# Editing a nanobody against a DUF5659 protein

A lone tryptophan, set in a helix, marks the site considered here on a DUF5659 domain-containing protein from a Candidatus Kaiserbacteria bacterium. The binder is a 118-residue nanobody.

Target: MTTDLTIKDIYFCSALLTMGAELDSVDRRDPQHIRFKFKGGDELKEIESEWINGTLTGSLSDYAESIRKIKSLIHARE

Starting nanobody: QVQLVESGGGLVQAGGSLRLSCVVSGSSIDDYMVGWYRQAPGKQRELVAAIIGGRFNSYVDSVKGRFTISKDNAKKTVYLQMNSLKPEDTADYFCNLHDPLDDSINVWGQGTQVTVSS

Here is the predicted structure of the unmutated complex.
């Protein structure tokens, strides 16, 4: 299952990477609304629930790497 | 005109607890990364914990299980609850607000001293 995210959801995209979710693709058809699509089904639903409830917890160093990766993908031309 | 004011530091014996507060004016804490850093004398300032986008609570390994980051949006305040304090936690603690997407947004507080005696 693919989670469709806008550019304003960068923190959530980075949290998904930090929790081990696998990025499927990046949709750049609307450059103001870049979308990150993730592989997975039920694992993504659990992470999203913890995110919404403010209970998601993870490694700060892993999150720092995830943010850098997402920023690089936003600025990449592929 | 974002300003950060820390408070709650002090002297405490090892094993004790303190709660630090960081009051954020001029901005929403849910739009940024708000983090606690610490700096011991002669050492580099290091990131300890952060709440990202108001929803993701992150810690370095050395404080995990002992420190808890939290927020109160009504008071525009980010907290660091520090339990089971050790002498090596002695440092100046600084609050930071930054946007990982916009390097021009990076604001620091003045710091609050935490001293843990044995």
């Amino acid at each position: 299952m693919t989670t469709d995210l806008t550019i304003k959801d960068i923190y959530f995209c980075s949290a998904l990477l930090t929790m081990g979710a696998e990025l499927d693709s990046v949709d750049r058809r609307d450059p103001q609304h870049i979308r990150f699509k993730f592989k997975g089904g039920d694992e993504l639903k659990e992470i999203e629930s913890e995110w919404i409830n403010g209970t998601l917890t993870g490694s700060l160093s892993d999150y720092a790497e995830s943010i850098r990766k997402i920023k690089s993908l936003i600025h990449a031309r592929e | 005109q974002v300003q950060l004011v820390e408070s709650g530091g002090g002297l405490v014996q090892a094993g004790g607890s303190l709660r630090l507060s960081c009051v954020v004016s001029g901005s929403s804490i849910d739009d940024y990364m708000v983090g606690w850093y610490r700096q011991a004398p002669g050492k580099q300032r290091e990131l300890v914990a952060a709440i990202i986008g108001g929803r993701f609570n992150s810690y370095v390994d050395s404080v995990k299980g002992r420190f808890t980051i939290s927020k109160d949006n009504a008071k525009k305040t980010v907290y660091l609850q520090m339990n089971s304090l050790k002498p090596e936690d002695t440092a100046d603690y600084f609050c930071n607000l930054h946007d990982p997407l916009d390097d021009s947004i990076n604001v620091w507080g003045q710091g609050t001293q935490v001293t843990v005696s044995s």

All structures and binding effects are computed rather than measured, and may be mistaken. Numbering is sequential along each chain, with no antibody scheme. Each variant edits the baseline, the best design so far.

## Variant 1

Q: Were the binder to carry F56L/N57H in CDR2, how would it fare?

A: Likely worse than the baseline. Neither design settles into a reliable pose, so contacts cannot explain the difference.

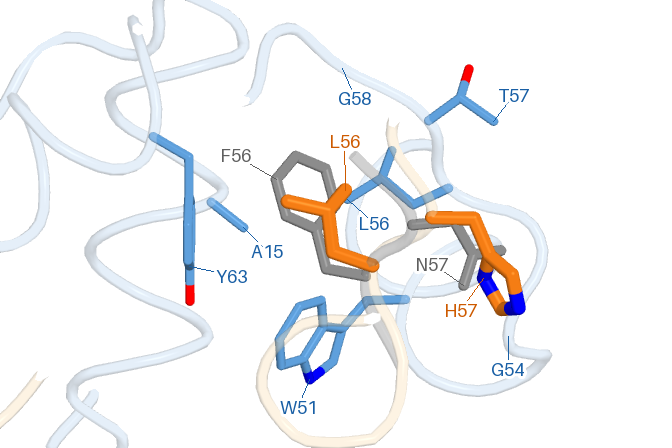
F56L/N57H near target W51, L56 and G58, with old side chains gray, new ones orange and target residues blue. Here and below, any dashes link polar atoms that lie close in one sampled model; the description keeps to bonds found in a majority of the models.

## Variant 2

Q: Does D31Y in CDR1 leave affinity intact?

A: No, predicted affinity drops. An aromatic ring replaces a negative charge, but the placement stays too uncertain to interpret.

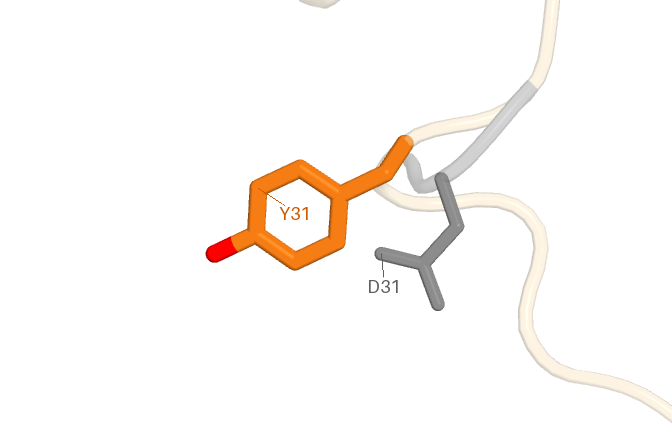
D31Y, with no target residue close enough to draw.

## Variant 3

Q: What verdict would you give F56L alone?

A: Unfavourable; modelled binding goes down. The docking is still unresolved, but trading this ring for a smaller side chain evidently costs something even without N57H.

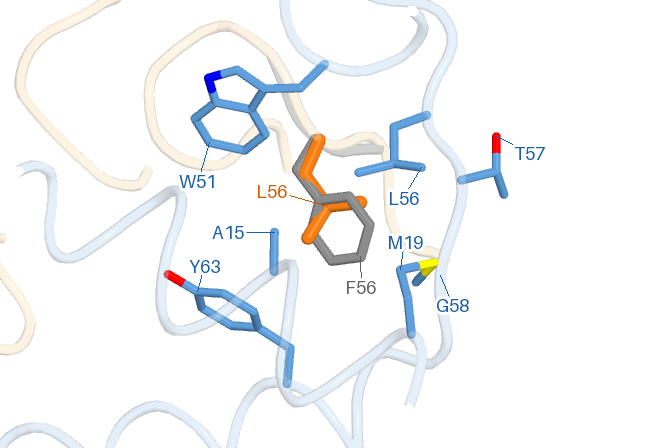
F56L near target A15, M19 and W51.

## Variant 4

Q: How would you characterise P100R/L101Y in CDR3?

A: Unfavourable: predicted binding suffers. With two edits and no trustworthy pose, the cause remains open.

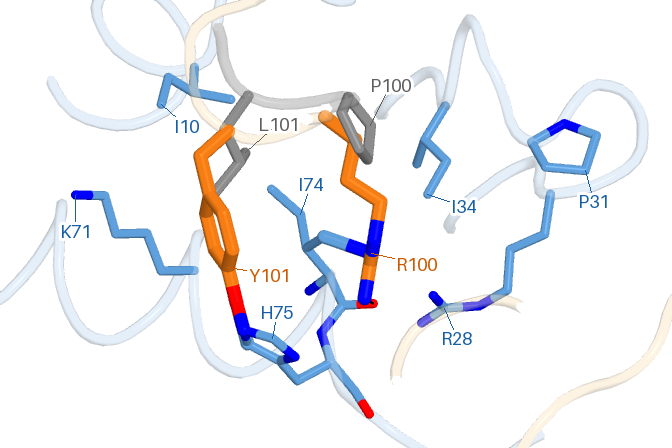
P100R/L101Y near target I10, K71 and I74.

## Variant 5

Q: Does S58I in CDR2 enhance affinity?

A: Yes, in the prediction, and a well-defined pose emerges. Isoleucine rests against target G58, L60 and Y63, a largely nonpolar patch that probably suits it better than serine's small, polar side chain. S58I enters the baseline.

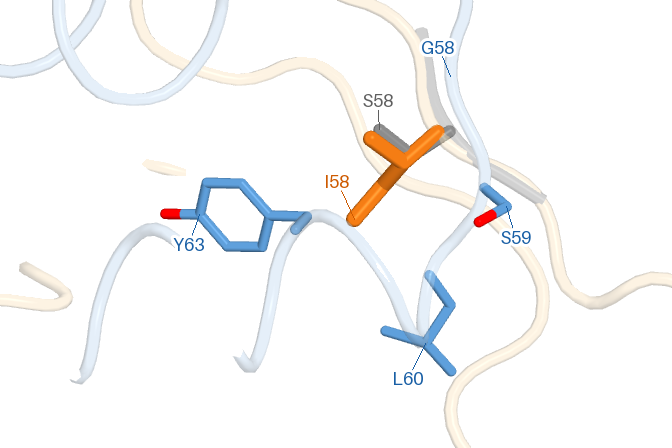
S58I with target G58, L60 and Y63.

## Variant 6

Q: What would you expect R55K in CDR2 to do to binding?

A: Probably weaken it greatly. Arginine lies against target W51 and hydrogen-bonds to the backbone of target I52; with lysine, the pose becomes uncertain. Charge alone seems insufficient, perhaps because lysine lacks arginine's flat guanidinium group and multiple hydrogen-bond donors.

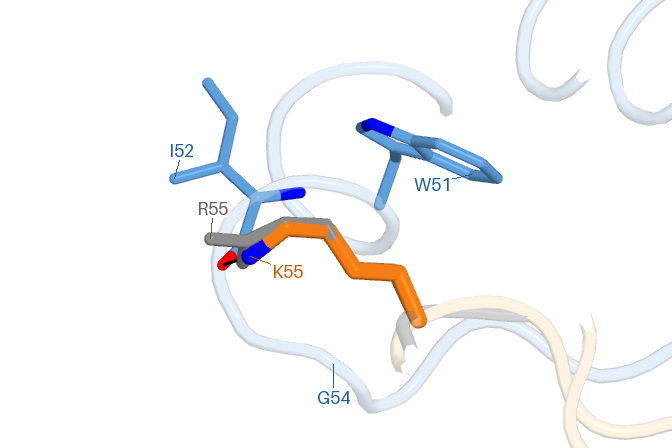
R55K with target W51, I52 and G54.

## Variant 7

Q: How would a binder carrying R55Y/P100W fare?

A: Likely far worse than the baseline. Besides removing the arginine, this replaces a proline that touches target Y11 and I67 and makes a backbone hydrogen bond to K71. No dependable pose remains, and either large ring could be responsible.

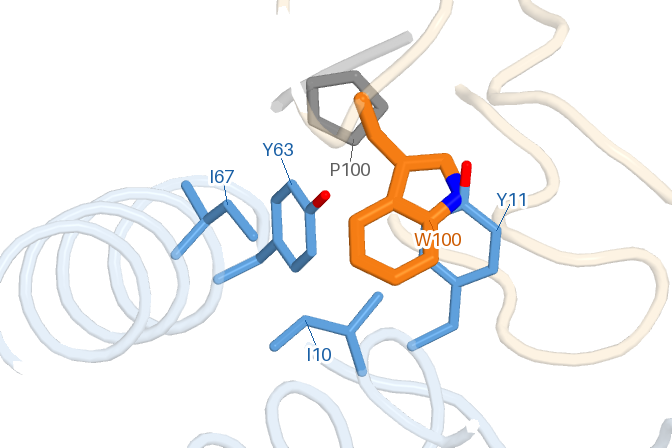
P100W overlaid near target Y11, Y63 and I67.

## Variant 8

Q: Does L101F in CDR3 leave affinity unchanged?

A: No, predicted affinity increases. Leucine meets target I10, I67 and K71; phenylalanine keeps these and adds Y11 and I70. Broader coverage of this hydrophobic helical surface apparently outweighs the loss of binder N57's hydrogen bond to the target G54 backbone. L101F is kept.

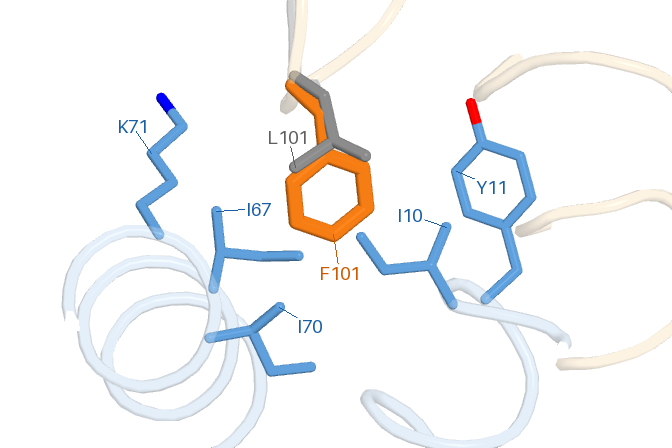
L101F with target I10, Y11, I67, I70 and K71.

## Variant 9

Q: What is your verdict on I52M in CDR2?

A: Strongly unfavourable; computed binding falls sharply. The binder's isoleucine sits against target Y11 and Y63, whereas methionine yields no clear pose. A longer, more flexible chain may fit these rings poorly despite being hydrophobic.

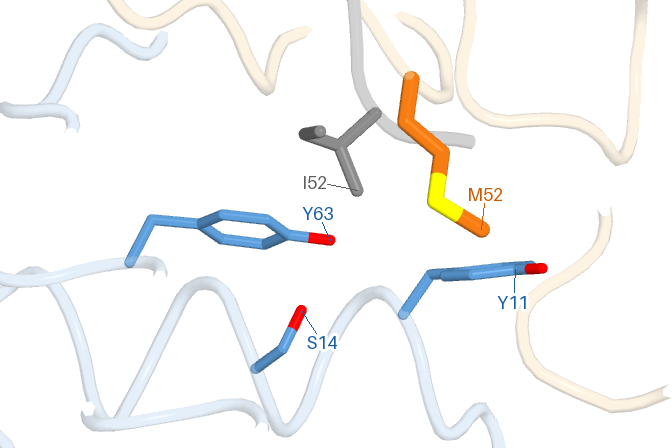
I52M overlaid near target Y11, S14 and Y63.

## Variant 10

Q: How would you characterise I52V/P100E?

A: Favourable: predicted binding improves. Valine preserves the contacts with target Y11 and Y63. Glutamate retains proline's contacts, adding a backbone hydrogen bond to target Y11 and a salt bridge with K71. The charge pairing is a plausible benefit, but neither edit is tested alone. Both carry forward.

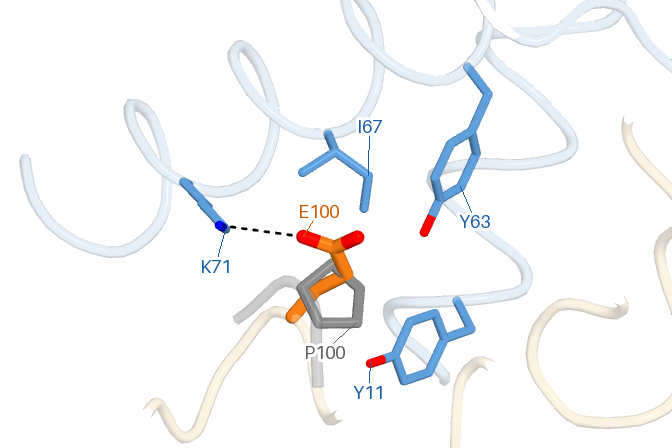
P100E with target Y11, Y63, I67 and K71.

## Variant 11

Q: Does R55Y alone enhance affinity?

A: No, modelled affinity is diminished. Tyrosine still leans on target W51, and binder F56 gains contact with target Y63, but the hydrogen bond to the target I52 backbone disappears. Together with R55K, this suggests the position needs both a flat face and a well-placed donor.

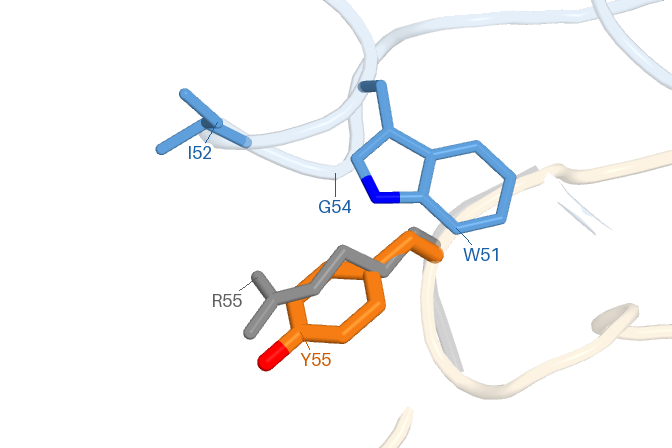
R55Y with target W51, I52 and G54.

## Variant 12

Q: What would you expect V52A to do to binding?

A: Probably weaken it greatly. Alanine loses target Y11 and Y63 and only grazes R68, while binder I58 loses target G58. The binder appears to shift, perhaps because a methyl group cannot fill the space beside the tyrosines.

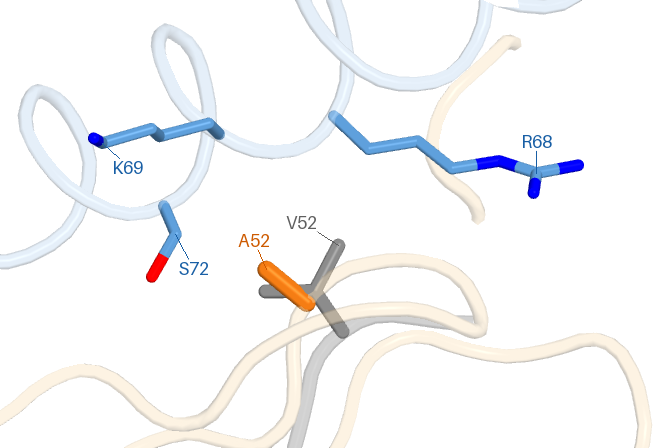
V52A near target R68, K69 and S72.

## Variant 13

Q: How would a binder carrying R55Q/D99Y fare?

A: Likely far worse than the baseline. The edits remove both the arginine beside target W51 and a CDR3 aspartate that hydrogen-bonds to target Y11. The pose becomes unreliable, and the two effects cannot be separated.

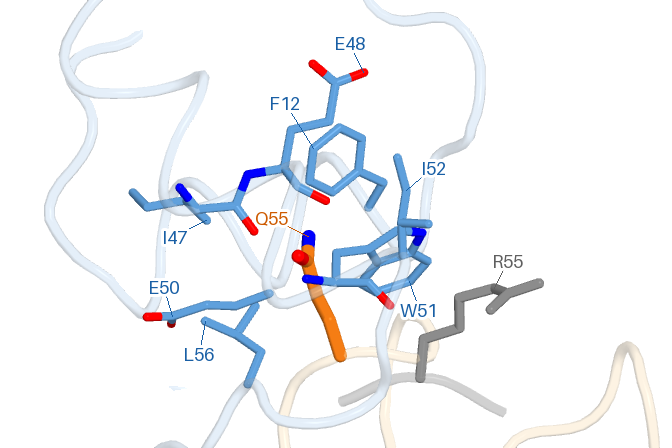
R55Q overlaid near target E50, W51 and I52.

## Variant 14

Q: Does F56W leave affinity intact?

A: No, predicted affinity drops steeply. Phenylalanine nestles among target A15, T18, M19, W51, L56, T57 and G58; tryptophan leaves the docking in doubt. Since leucine also does worse, the pocket seems sized for a single ring.

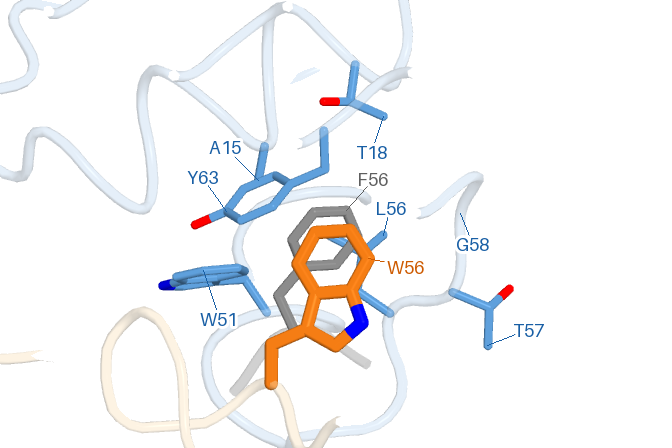
F56W with target A15, T18, W51 and L56.

## Variant 15

Q: What verdict would you give N57T/E100I?

A: Unfavourable; modelled binding goes down. Threonine keeps the backbone pairing with target L56 and G58, and trades a hydrogen bond to G54, present again in this baseline, for bonds to L56 and T57. Isoleucine keeps glutamate's backbone bonds and reaches target Y63, but forfeits the K71 salt bridge.

Elsewhere, binder F56 gains target Y63, binder M33 loses it, and binder Y59 loses target T57. The missing salt bridge may matter, though neither edit is isolated.

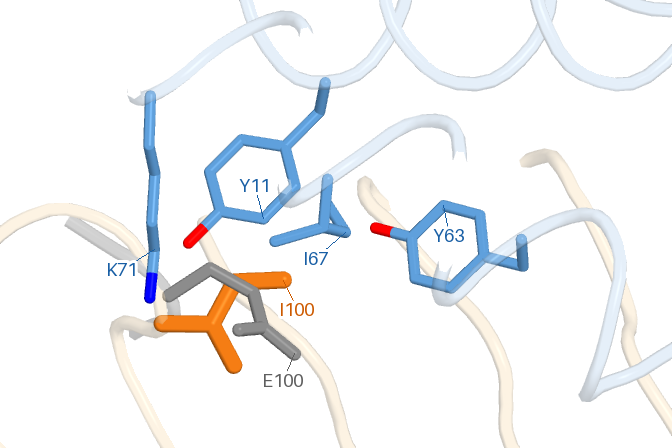
E100I with target Y11, Y63, I67 and K71.

## Variant 16

Q: How would you characterise G53A in CDR2?

A: Favourable: predicted binding improves. Glycine merely brushes target W51, whereas alanine packs against Y11, and binder F56 gains target Y63. The added methyl may fill a small gap and steady the loop. G53A joins the baseline.

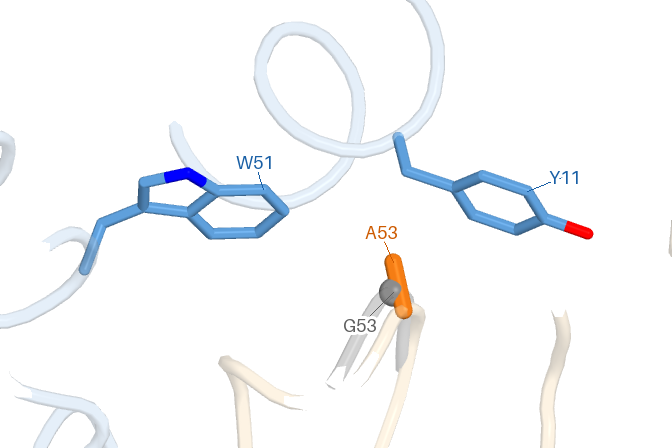
G53A with target Y11 and W51.

## Variant 17

Q: Does V52Y enhance affinity?

A: No, computed affinity is greatly diminished. Valine fits against target Y11 and Y63, but tyrosine gives no convincing pose, probably through crowding. Alongside methionine and alanine, it points to a preference for compact, branched side chains.

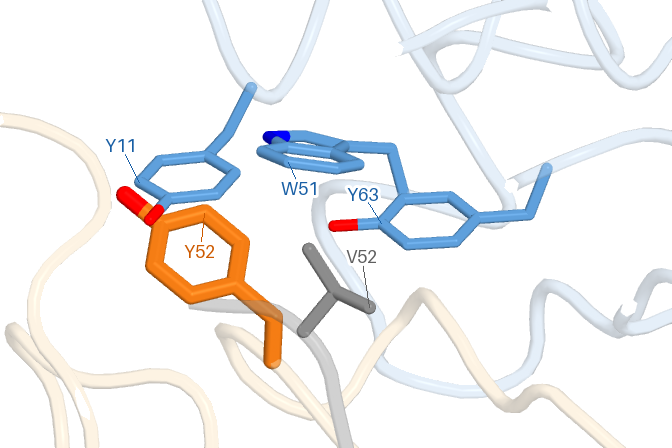
V52Y overlaid near target Y11, W51 and Y63.

## What the target wants

The best design carries I52V/G53A/S58I/P100E/L101F. It is predicted to bind far better than the start, with a confidently modelled interface.

Final nanobody: QVQLVESGGGLVQAGGSLRLSCVVSGSSIDDYMVGWYRQAPGKQRELVAAIVAGRFNIYVDSVKGRFTISKDNAKKTVYLQMNSLKPEDTADYFCNLHDEFDDSINVWGQGTQVTVSS

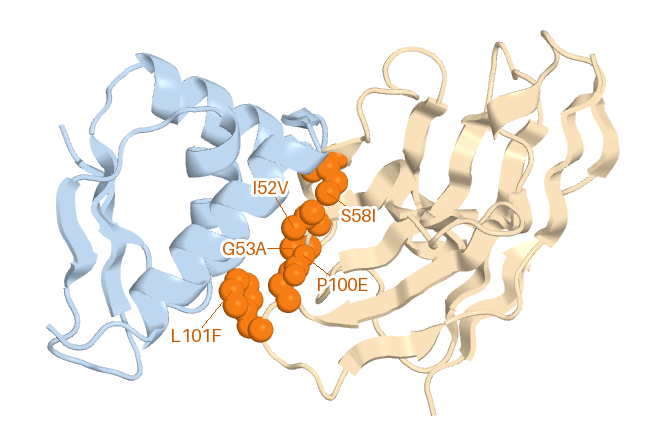
The final complex, target pale blue and binder pale orange, with side chains that differ from the start as orange spheres.

In CDR2, the predictions favour phenylalanine at 56, in the pocket bordered by target A15, M19 and W51, and arginine at 55, against W51 and the target I52 backbone. They favour valine or isoleucine at 52 and alanine at 53 beside target Y11, and isoleucine at 58 against target Y63. Binder N57 and Y59 pair backbone to backbone with the target's L56–L60 stretch, while framework L47 and V60 cover target L60.

In CDR3, they favour phenylalanine at 101, across target I10, Y11, I67, I70, K71 and I74. Glutamate at 100, paired with target K71, and aspartate at 99, bonded to target Y11, belong to the best design, though neither is tested alone.

The predictions argue against lysine or tyrosine at 55, leucine or tryptophan at 56, and alanine, methionine or tyrosine at 52. At these positions, shape appears to matter as much as charge or hydrophobicity.